The starting design was an 87-residue minibinder set against the β-sheet of the bacterial small ribosomal subunit protein bS6. All structures and outcomes here were computed, not measured.

Target: MNISEIREAISSQKTNQKRKYEIGFIVEPDETIVPKVVEKVEDIIKEHGGSVISESEMGRRKLAYPIKKNRKKYLEGIYKFVVFEGSHSTVENLDRLVKINDNIIRHVILKVSEQKNKRK

Starting design: GEVIINFDELSKIQQKLVLILIGQVDSPEGVFYIPVKKLEKDLRILAKKLKKKRIVVRTNMFDDGKEYDVGIKYDEKSDSIKIIIEQ

Backbone model:
């Protein structure tokens, strides 16, 4: 077994390492579409090697400043959150596909801290 | 000096409020200000609790495979939440 084969195996393993993330996203202020938008976000996660852990919301809220998207100016939005587990590939695809969803005004993905030893 | 608060030390509600603040930012790096007067009540309460404190969080905000450090603090001069995003 040569060093190149070992490095490739290690690199592949790191790329597939699962971590806990949370996506927060702002949906257009139309309560009737929110369940379908959340379902789409969760489907993307599942289709790209992830799994949903929990959902939460902070409701319909004013935006601190207007956000313009698709020639519309939004003053409010509906805040949804999904905690999930996935790989780096899960996050890359989620970010890409959520960006092009016309019903999602803005999103942010956070890496959830893992419990680790104090020392490095 | 400032007291550093890690994101995981926040209550679940405060964590969501922090996510809401970060979501107002539309650029991958820089320094951003959100005036307190533009915030709803619960965010204004959070802002007041940030005097001489800084929340730190590691985020994957952008589709470039990179992680960013986010700092959130209160700026008294401008009466604003100050958000600092750096790689």
């Amino acid at each position: 077994m040569n060093i190149s084969e070992i490095r490739e195996a290690i690199s592949s393993q790191k790329t597939n390492q699962k971590r806990k993330y949370e996506i927060g996203f702002i949906v257009e202020p139309d309560e009737t579409i929110v369940p379908k938008v959340v379902e789409k976000v969760e489907d993307i996660i599942k289709e790209h090697g992830g799994s949903v852990i929990s959902e939460s919301e902070m409701g319909r809220r004013k935006l601190a400043y207007p956000i313009k998207k698709n020639r519309k100016k939004y003053l409010e939005g509906i805040y949804k959150f999904v905690v999930f587990e996935g790989s780096h590939s899960t996050v890359e695809n989620l970010d890409r596909l959520v960006k092009i969803n016309d019903n999602i005004i803005r999103h942010v993905i956070l890496k959830v801290s893992e419990q680790k030893n104090k020392r490095k | 000096g400032e007291v550093i608060i890690n994101f995981d030390e926040l209550s679940k509600i405060q964590q969501k409020l922090v996510l809401i603040l970060i979501g107002q930012v539309d650029s991958p790096e820089g320094v951003f200000y959100i005036p307190v007067k533009k915030l709803e009540k619960d965010l204004r309460i959070l802002a007041k609790k940030l005097k001489k404190k800084r929340i730190v969080v590691r985020t994957n905000m952008f589709d470039d495979g990179k992680e960013y450090d986010v700092g959130i603090k209160y700026d008294e001069k401008s009466d604003s939440i100050k958000i600092i995003i750096e790689q």

The binder's first helix laid Leu17, Leu19, Ile20 and Ile22 across target Met58, Tyr79, Phe81, Val108 and Leu110, while its third strand ran beside target Ile109. Salt bridges joined binder Lys16 to target Glu22, and binder Glu40 and Asp42 to target Arg61. Each step mutated the parent sequence, the best binder so far.

Step 1 changed Leu17 to Phe, Ile34 to Tyr and Glu67 to Lys. Leu17 had rested on target Met58, Ile34 had grazed target Ala64, and Glu67 had paired with target Lys111. The variant's predicted grip was far looser. No reliable pose emerged; repulsion from target Lys111 may have contributed.

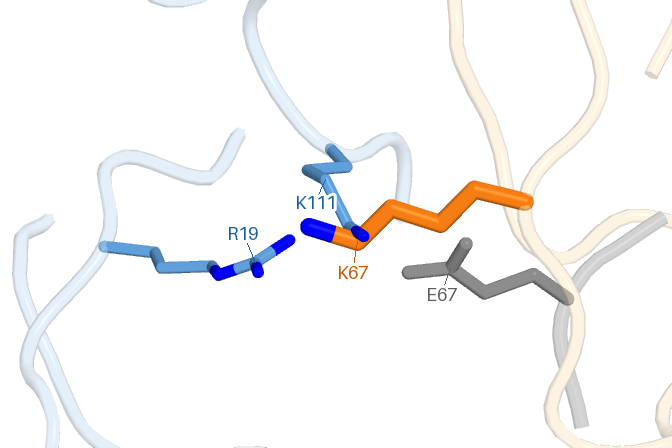
Glu67 to Lys, overlaid on the parent pose near target Arg19 and Lys111, with the old side chain gray, the new orange and target residues blue. Dashes in these pictures mark polar contacts in a single prediction; the discussion ignores those that don't recur across predictions.

Step 2 changed Asp8 to Arg and Asp26 to Val. Asp8 had hydrogen-bonded to target Ser113, and Asp26 had brushed target Arg106. Contact was expected to weaken sharply. Without a dependable pose, the cause stayed unclear.

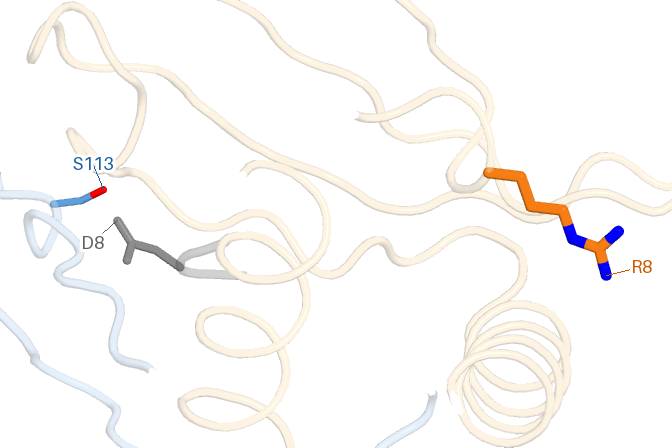
Asp8 to Arg, overlaid on the parent pose near target Ser113.

Step 3 revisited those loop residues with Asp8 to Glu and Asp26 to Ile. Modelled binding declined steeply. The binder shifted, and Glu8 touched target Ser113 without the hydrogen bond. Losing an acid near target Arg106 possibly mattered too.

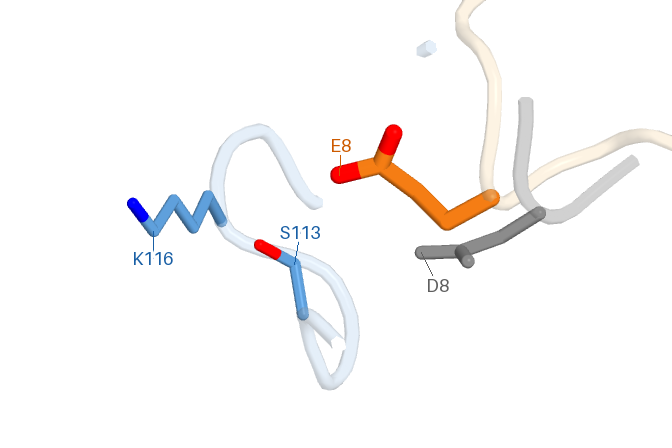
Asp8 to Glu beside target Ser113 and Lys116.

Step 4 combined Phe7 to Ala, Asp8 to Pro and Asp26 to Asn. Phe7 had leaned on target Leu110. The computed grip was looser. The pose moved, Asn26 grazed target Tyr65, and neither Ala7 nor Pro8 held a lasting contact, suggesting a lost loop anchor.

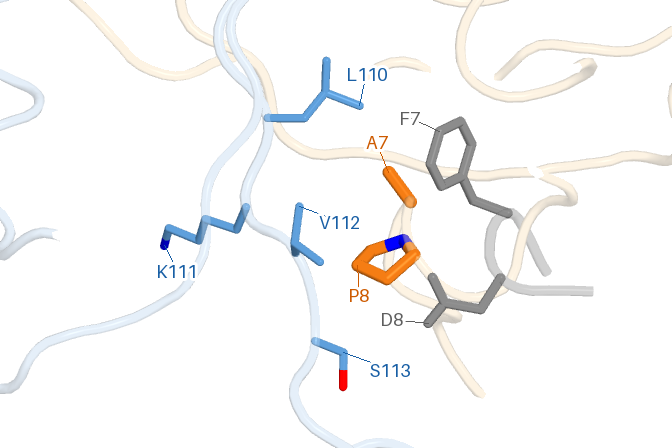
Asp8 to Pro and Phe7 to Ala along target Leu110 through Ser113.

Step 5 changed Leu17 to Ile and Gln24 to Tyr, replacing a contact with target Met58 and a hydrogen-bond partner of target Ala64's backbone. Predicted contact weakened greatly. The placement was uncertain, but branching or bulk may have unseated the helix.

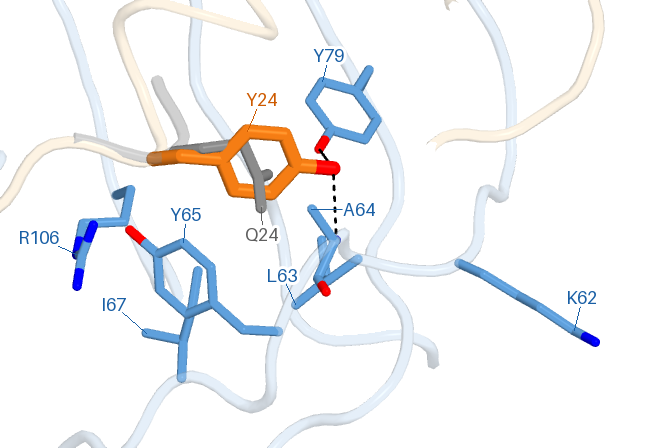
Gln24 to Tyr near target Ala64, Tyr79 and Arg106.

Step 6 introduced Leu19 to Asp, Glu40 to His and Leu43 to Tyr. Leu19 had nestled among target Glu22, Phe81, Val108 and Leu110; Glu40 had paired with target Arg61, which Leu43 grazed. Predicted binding fell sharply, leaving no credible pose. A carboxylate probably suited that largely greasy patch poorly, especially beside another acid.

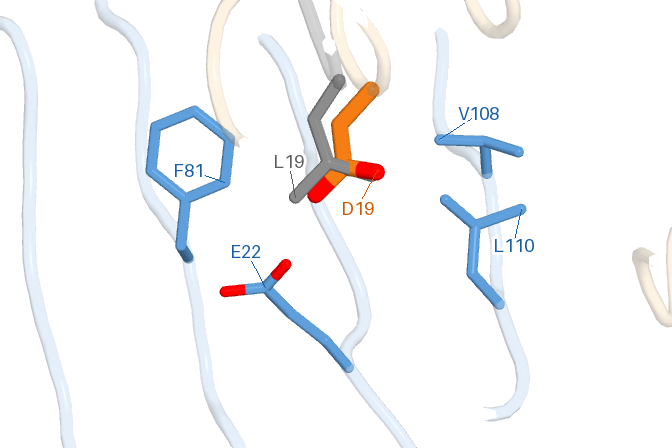
Leu19 to Asp among target Glu22, Phe81, Val108 and Leu110.

Step 7 changed Asp8 to Ser, beside target Ser113, and Gly23 to Leu. Gly23 had offered only a backbone hydrogen bond to target Arg106. The modelled grip was far tighter, and this became the parent sequence. Leu23 kept that bond and settled against target Gly24, Ile26, Tyr79, Arg106, His107 and Val108. Ser8 merely brushed target Lys116, while binder Asp26 gained a salt bridge to target Arg106. Leucine plausibly filled a hollow above the target glycine, although neither mutation was tested alone.

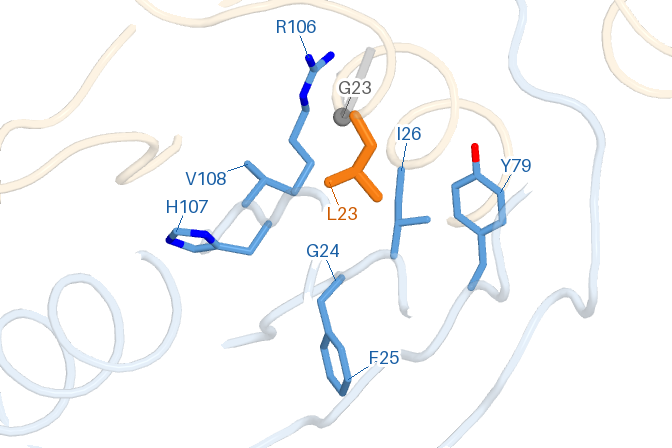
Gly23 to Leu among target Gly24, Ile26, Tyr79 and Val108.

Step 8 changed Leu43 to Met and Arg58 to Glu. Leu43 had skimmed target Arg61; Arg58 had no regular partner. Contact was expected to persist about unchanged, so the parent stayed. Both replacements remained peripheral, which probably explained the tolerance.

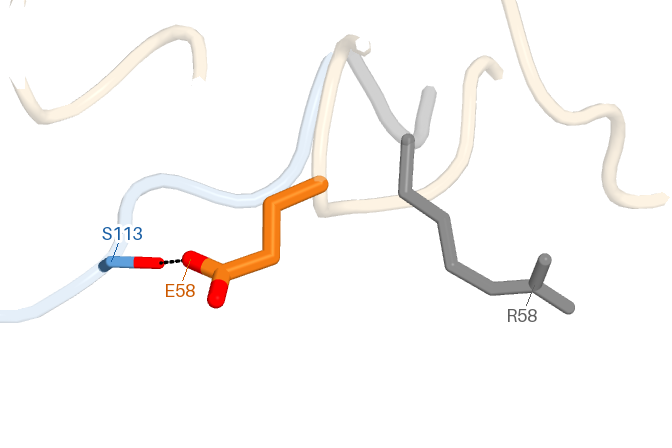
Arg58 to Glu near target Ser113, with the parent overlaid on the new pose.

Step 9 combined Leu10 to Glu, Leu23 to Met and Lys38 to Thr. Leu10 had lacked steady contacts, Leu23 had covered target Gly24, and Lys38 had lain against target Ala64 and Tyr65. Computed binding declined heavily. Met23 retained leucine's contacts and added target Phe25, but Thr38 lost target Tyr65, the pose shifted, and the salt bridge to target Arg106 broke. No single cause could be isolated.

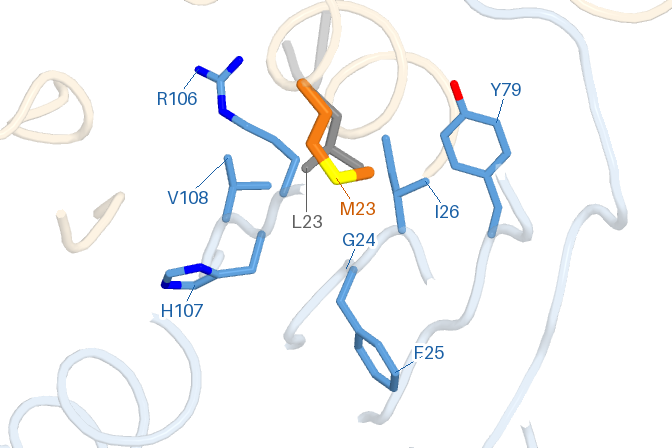
Leu23 to Met near target Gly24, Phe25 and Ile26.

Step 10 changed Ser8 to Glu, Val25 to Ala and Tyr33 to Arg. Ser8 had grazed target Lys116; the others had bonded through their backbones to target Arg106 and Tyr65, respectively. The predicted grip was about the same, and the parent was retained. Glu8 hydrogen-bonded to target Ser113, and both backbone bonds survived, presumably needing no particular side chain.

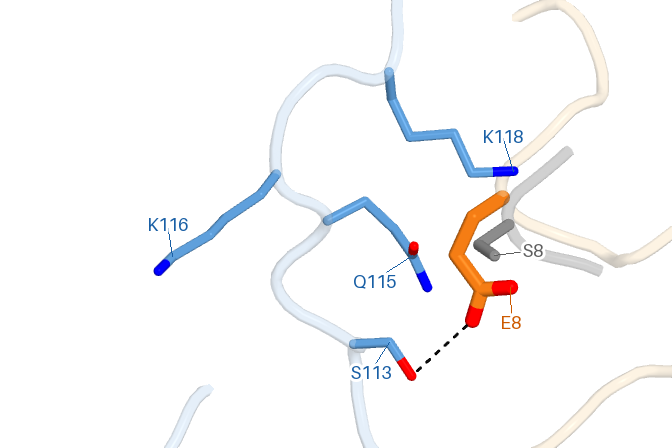
Ser8 to Glu near target Ser113, Gln115 and Lys116.

Step 11 paired Gln24 to Tyr with Gly65 to Asp. Gln24 had hydrogen-bonded to target Ala64, Tyr79 and Arg106; Gly65 had no stable contact. Modelled contact weakened. Tyr24 bonded to target Lys62's backbone but dropped the bonds to target Ala64 and Tyr79, and binder Asp63 lost its salt bridge to target Lys99, apparently a poor trade.

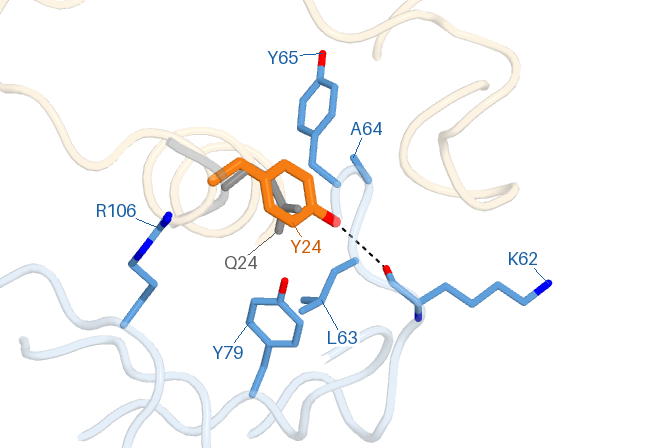
Gln24 to Tyr beside target Lys62, Leu63 and Ala64.

Step 12 introduced Leu10 to Lys, Lys16 to Tyr and Phe62 to His. Lys16 had paired with target Glu22 and lain across target Met58 and Phe81; the others had little or no contact. Predicted binding dropped steeply. No trustworthy pose remained, and the missing salt bridge was one likely cause.

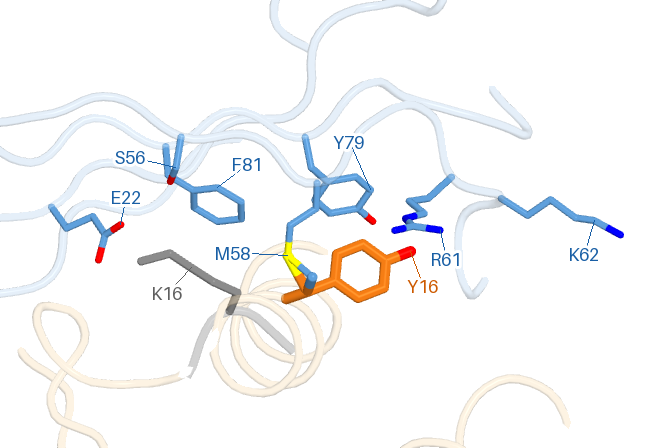
Lys16 to Tyr near target Glu22, Met58 and Phe81.

Step 13 changed Ser8 to Glu, near target Lys116, and Leu23 to Tyr, over target Gly24. The computed grip was much looser. Tyr23 hydrogen-bonded to the backbone of target Gly24 and Phe25, but binder Gln24 lost its bond to target Arg106. Since Glu8 had been tolerated in step 10, an oversized ring seemed the likelier problem.

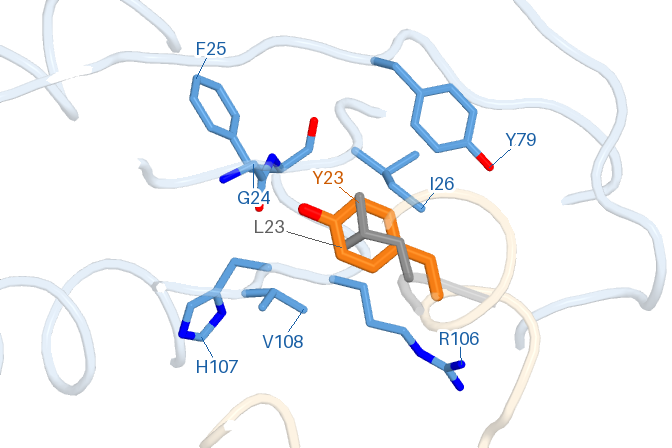
Leu23 to Tyr among target Gly24, Phe25 and Tyr79.

Step 14 combined Leu17 to Pro, Gln24 to Glu and Glu40 to Lys, at positions touching target Met58, Ala64 and Arg61, respectively. Contact was expected to weaken severely. The pose was unresolved; proline may have disrupted the helix, and lysine may have repelled target Arg61.

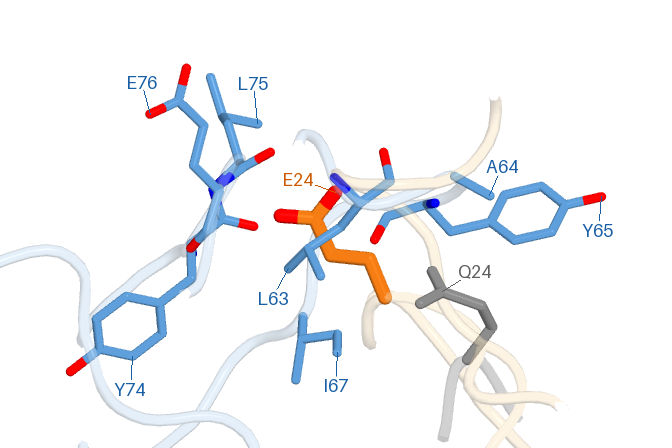
Gln24 to Glu, overlaid on the parent pose near target Leu63, Ala64 and Tyr65.

Step 15 changed Lys16 to Val and Gln24 to Ile, replacing partners of target Glu22 and Ala64. Modelled binding declined greatly, with no convincing pose. Neither branched hydrocarbon could supply the former side-chain salt bridge or hydrogen bonds, a probable reason.

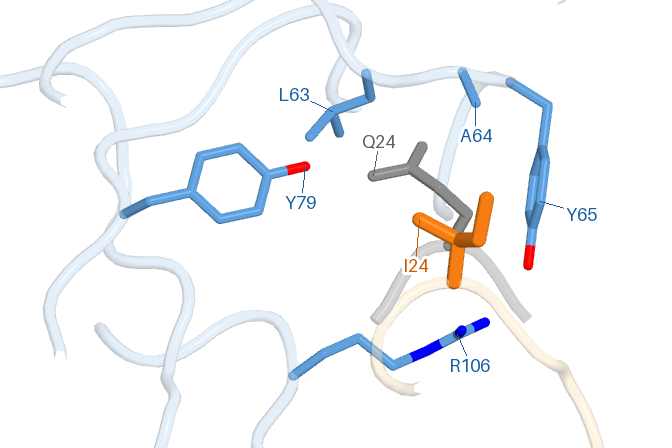
Gln24 to Ile near target Ala64, Tyr79 and Arg106.

Step 16 introduced Asn60 to Ile, Phe62 to Asn and Tyr74 to Lys. Asn60 had brushed target Ile109 and Leu110, Phe62 had grazed target Asp95, and Tyr74 had no lasting contact. The predicted grip was tighter, and all three were carried forward. Their contacts remained faint or absent and did not explain the gain, though isoleucine may have steadied the strand.

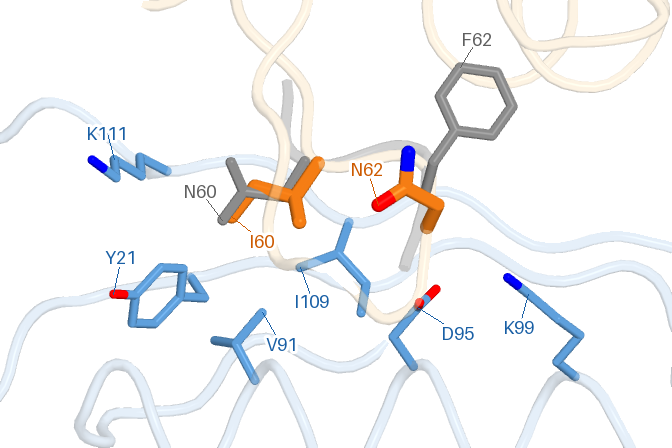
Asn60 to Ile and Phe62 to Asn near target Asp95, Ile109 and Lys111.

Step 17 changed Asn6 to Ser, Ser27 to Lys and Asn62 to Ile. Only Asn62 had reached the target, lightly, at Asp95. Predicted contact strengthened, giving a new parent sequence. Ile62 rested on target Val91 and formed a backbone hydrogen bond with target Ile109, while Ser6 grazed target Gln115. Lys27 met target Val108 but approached the like-charged target Arg106, which lost its salt bridge to binder Asp26. Better strand pairing and packing perhaps outweighed that cost.

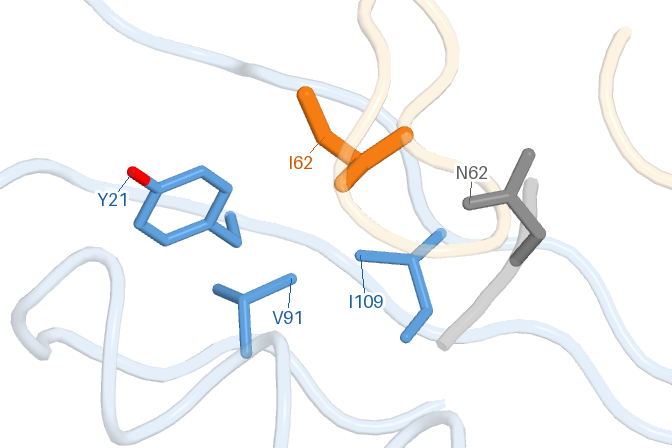
Asn62 to Ile near target Tyr21, Val91 and Ile109, with the parent overlaid on the new pose.

Step 18 combined Ser8 to Ile, Leu19 to His and Glu40 to Gln. Ser8 had skimmed the target's tail, Leu19 had touched target Glu22, Phe81 and Leu110, and Glu40 had paired with target Arg61. Computed binding held roughly steady, and the parent stayed. His19 hydrogen-bonded to target Glu22 and the backbones of target Gly24 and Val108, and Ile8 met target Val112 and Gln115. These gains possibly offset the salt bridge lost with Gln40.

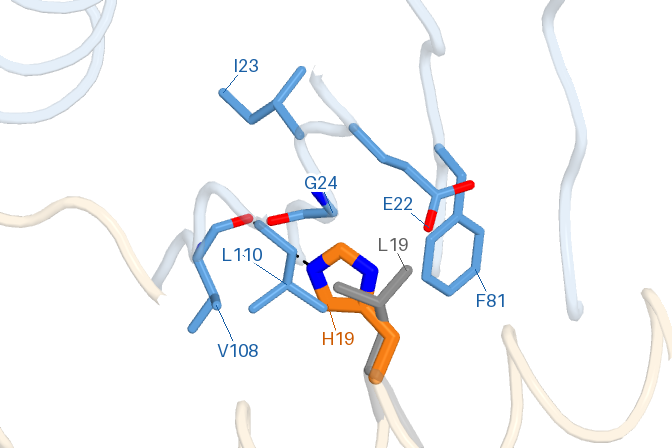
Leu19 to His among target Glu22, Gly24, Phe81 and Val108.

The best design came from step 17 and was predicted to bind far better than the start, with a confidently modelled interface. It carried Ser6, Ser8, Leu23, Lys27, Ile60, Ile62 and Lys74.

Final design: GEVIISFSELSKIQQKLVLILILQVDKPEGVFYIPVKKLEKDLRILAKKLKKKRIVVRTIMIDDGKEYDVGIKKDEKSDSIKIIIEQ

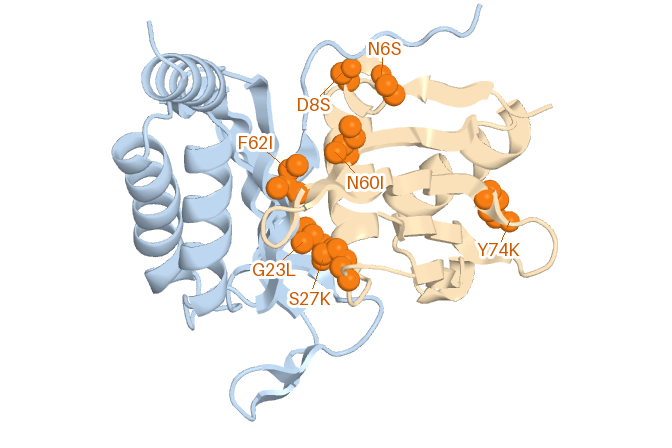
The final complex, with the target pale blue, the binder pale orange and side chains differing from the start as orange spheres.

Overall, the predictions favored a nonpolar helix face at binder positions 17, 19, 20, 22 and 23, with leucine at 23 over target Gly24 and hydrogen-bonding histidine tolerated at 19. Around it they favored Lys16 for target Glu22, Gln24 for target Ala64 and Tyr79, and acids facing target Arg61 and Lys111. They also favored a binder strand, with isoleucines at 60 and 62, paired to the backbone of target Lys111 and Ile109. Disfavored variants carried Met or Tyr at binder position 23, Asp at 19, replacements at 16, 17, 24 or 26, or Lys at 40 or 67, though each came with other mutations and could not be blamed alone.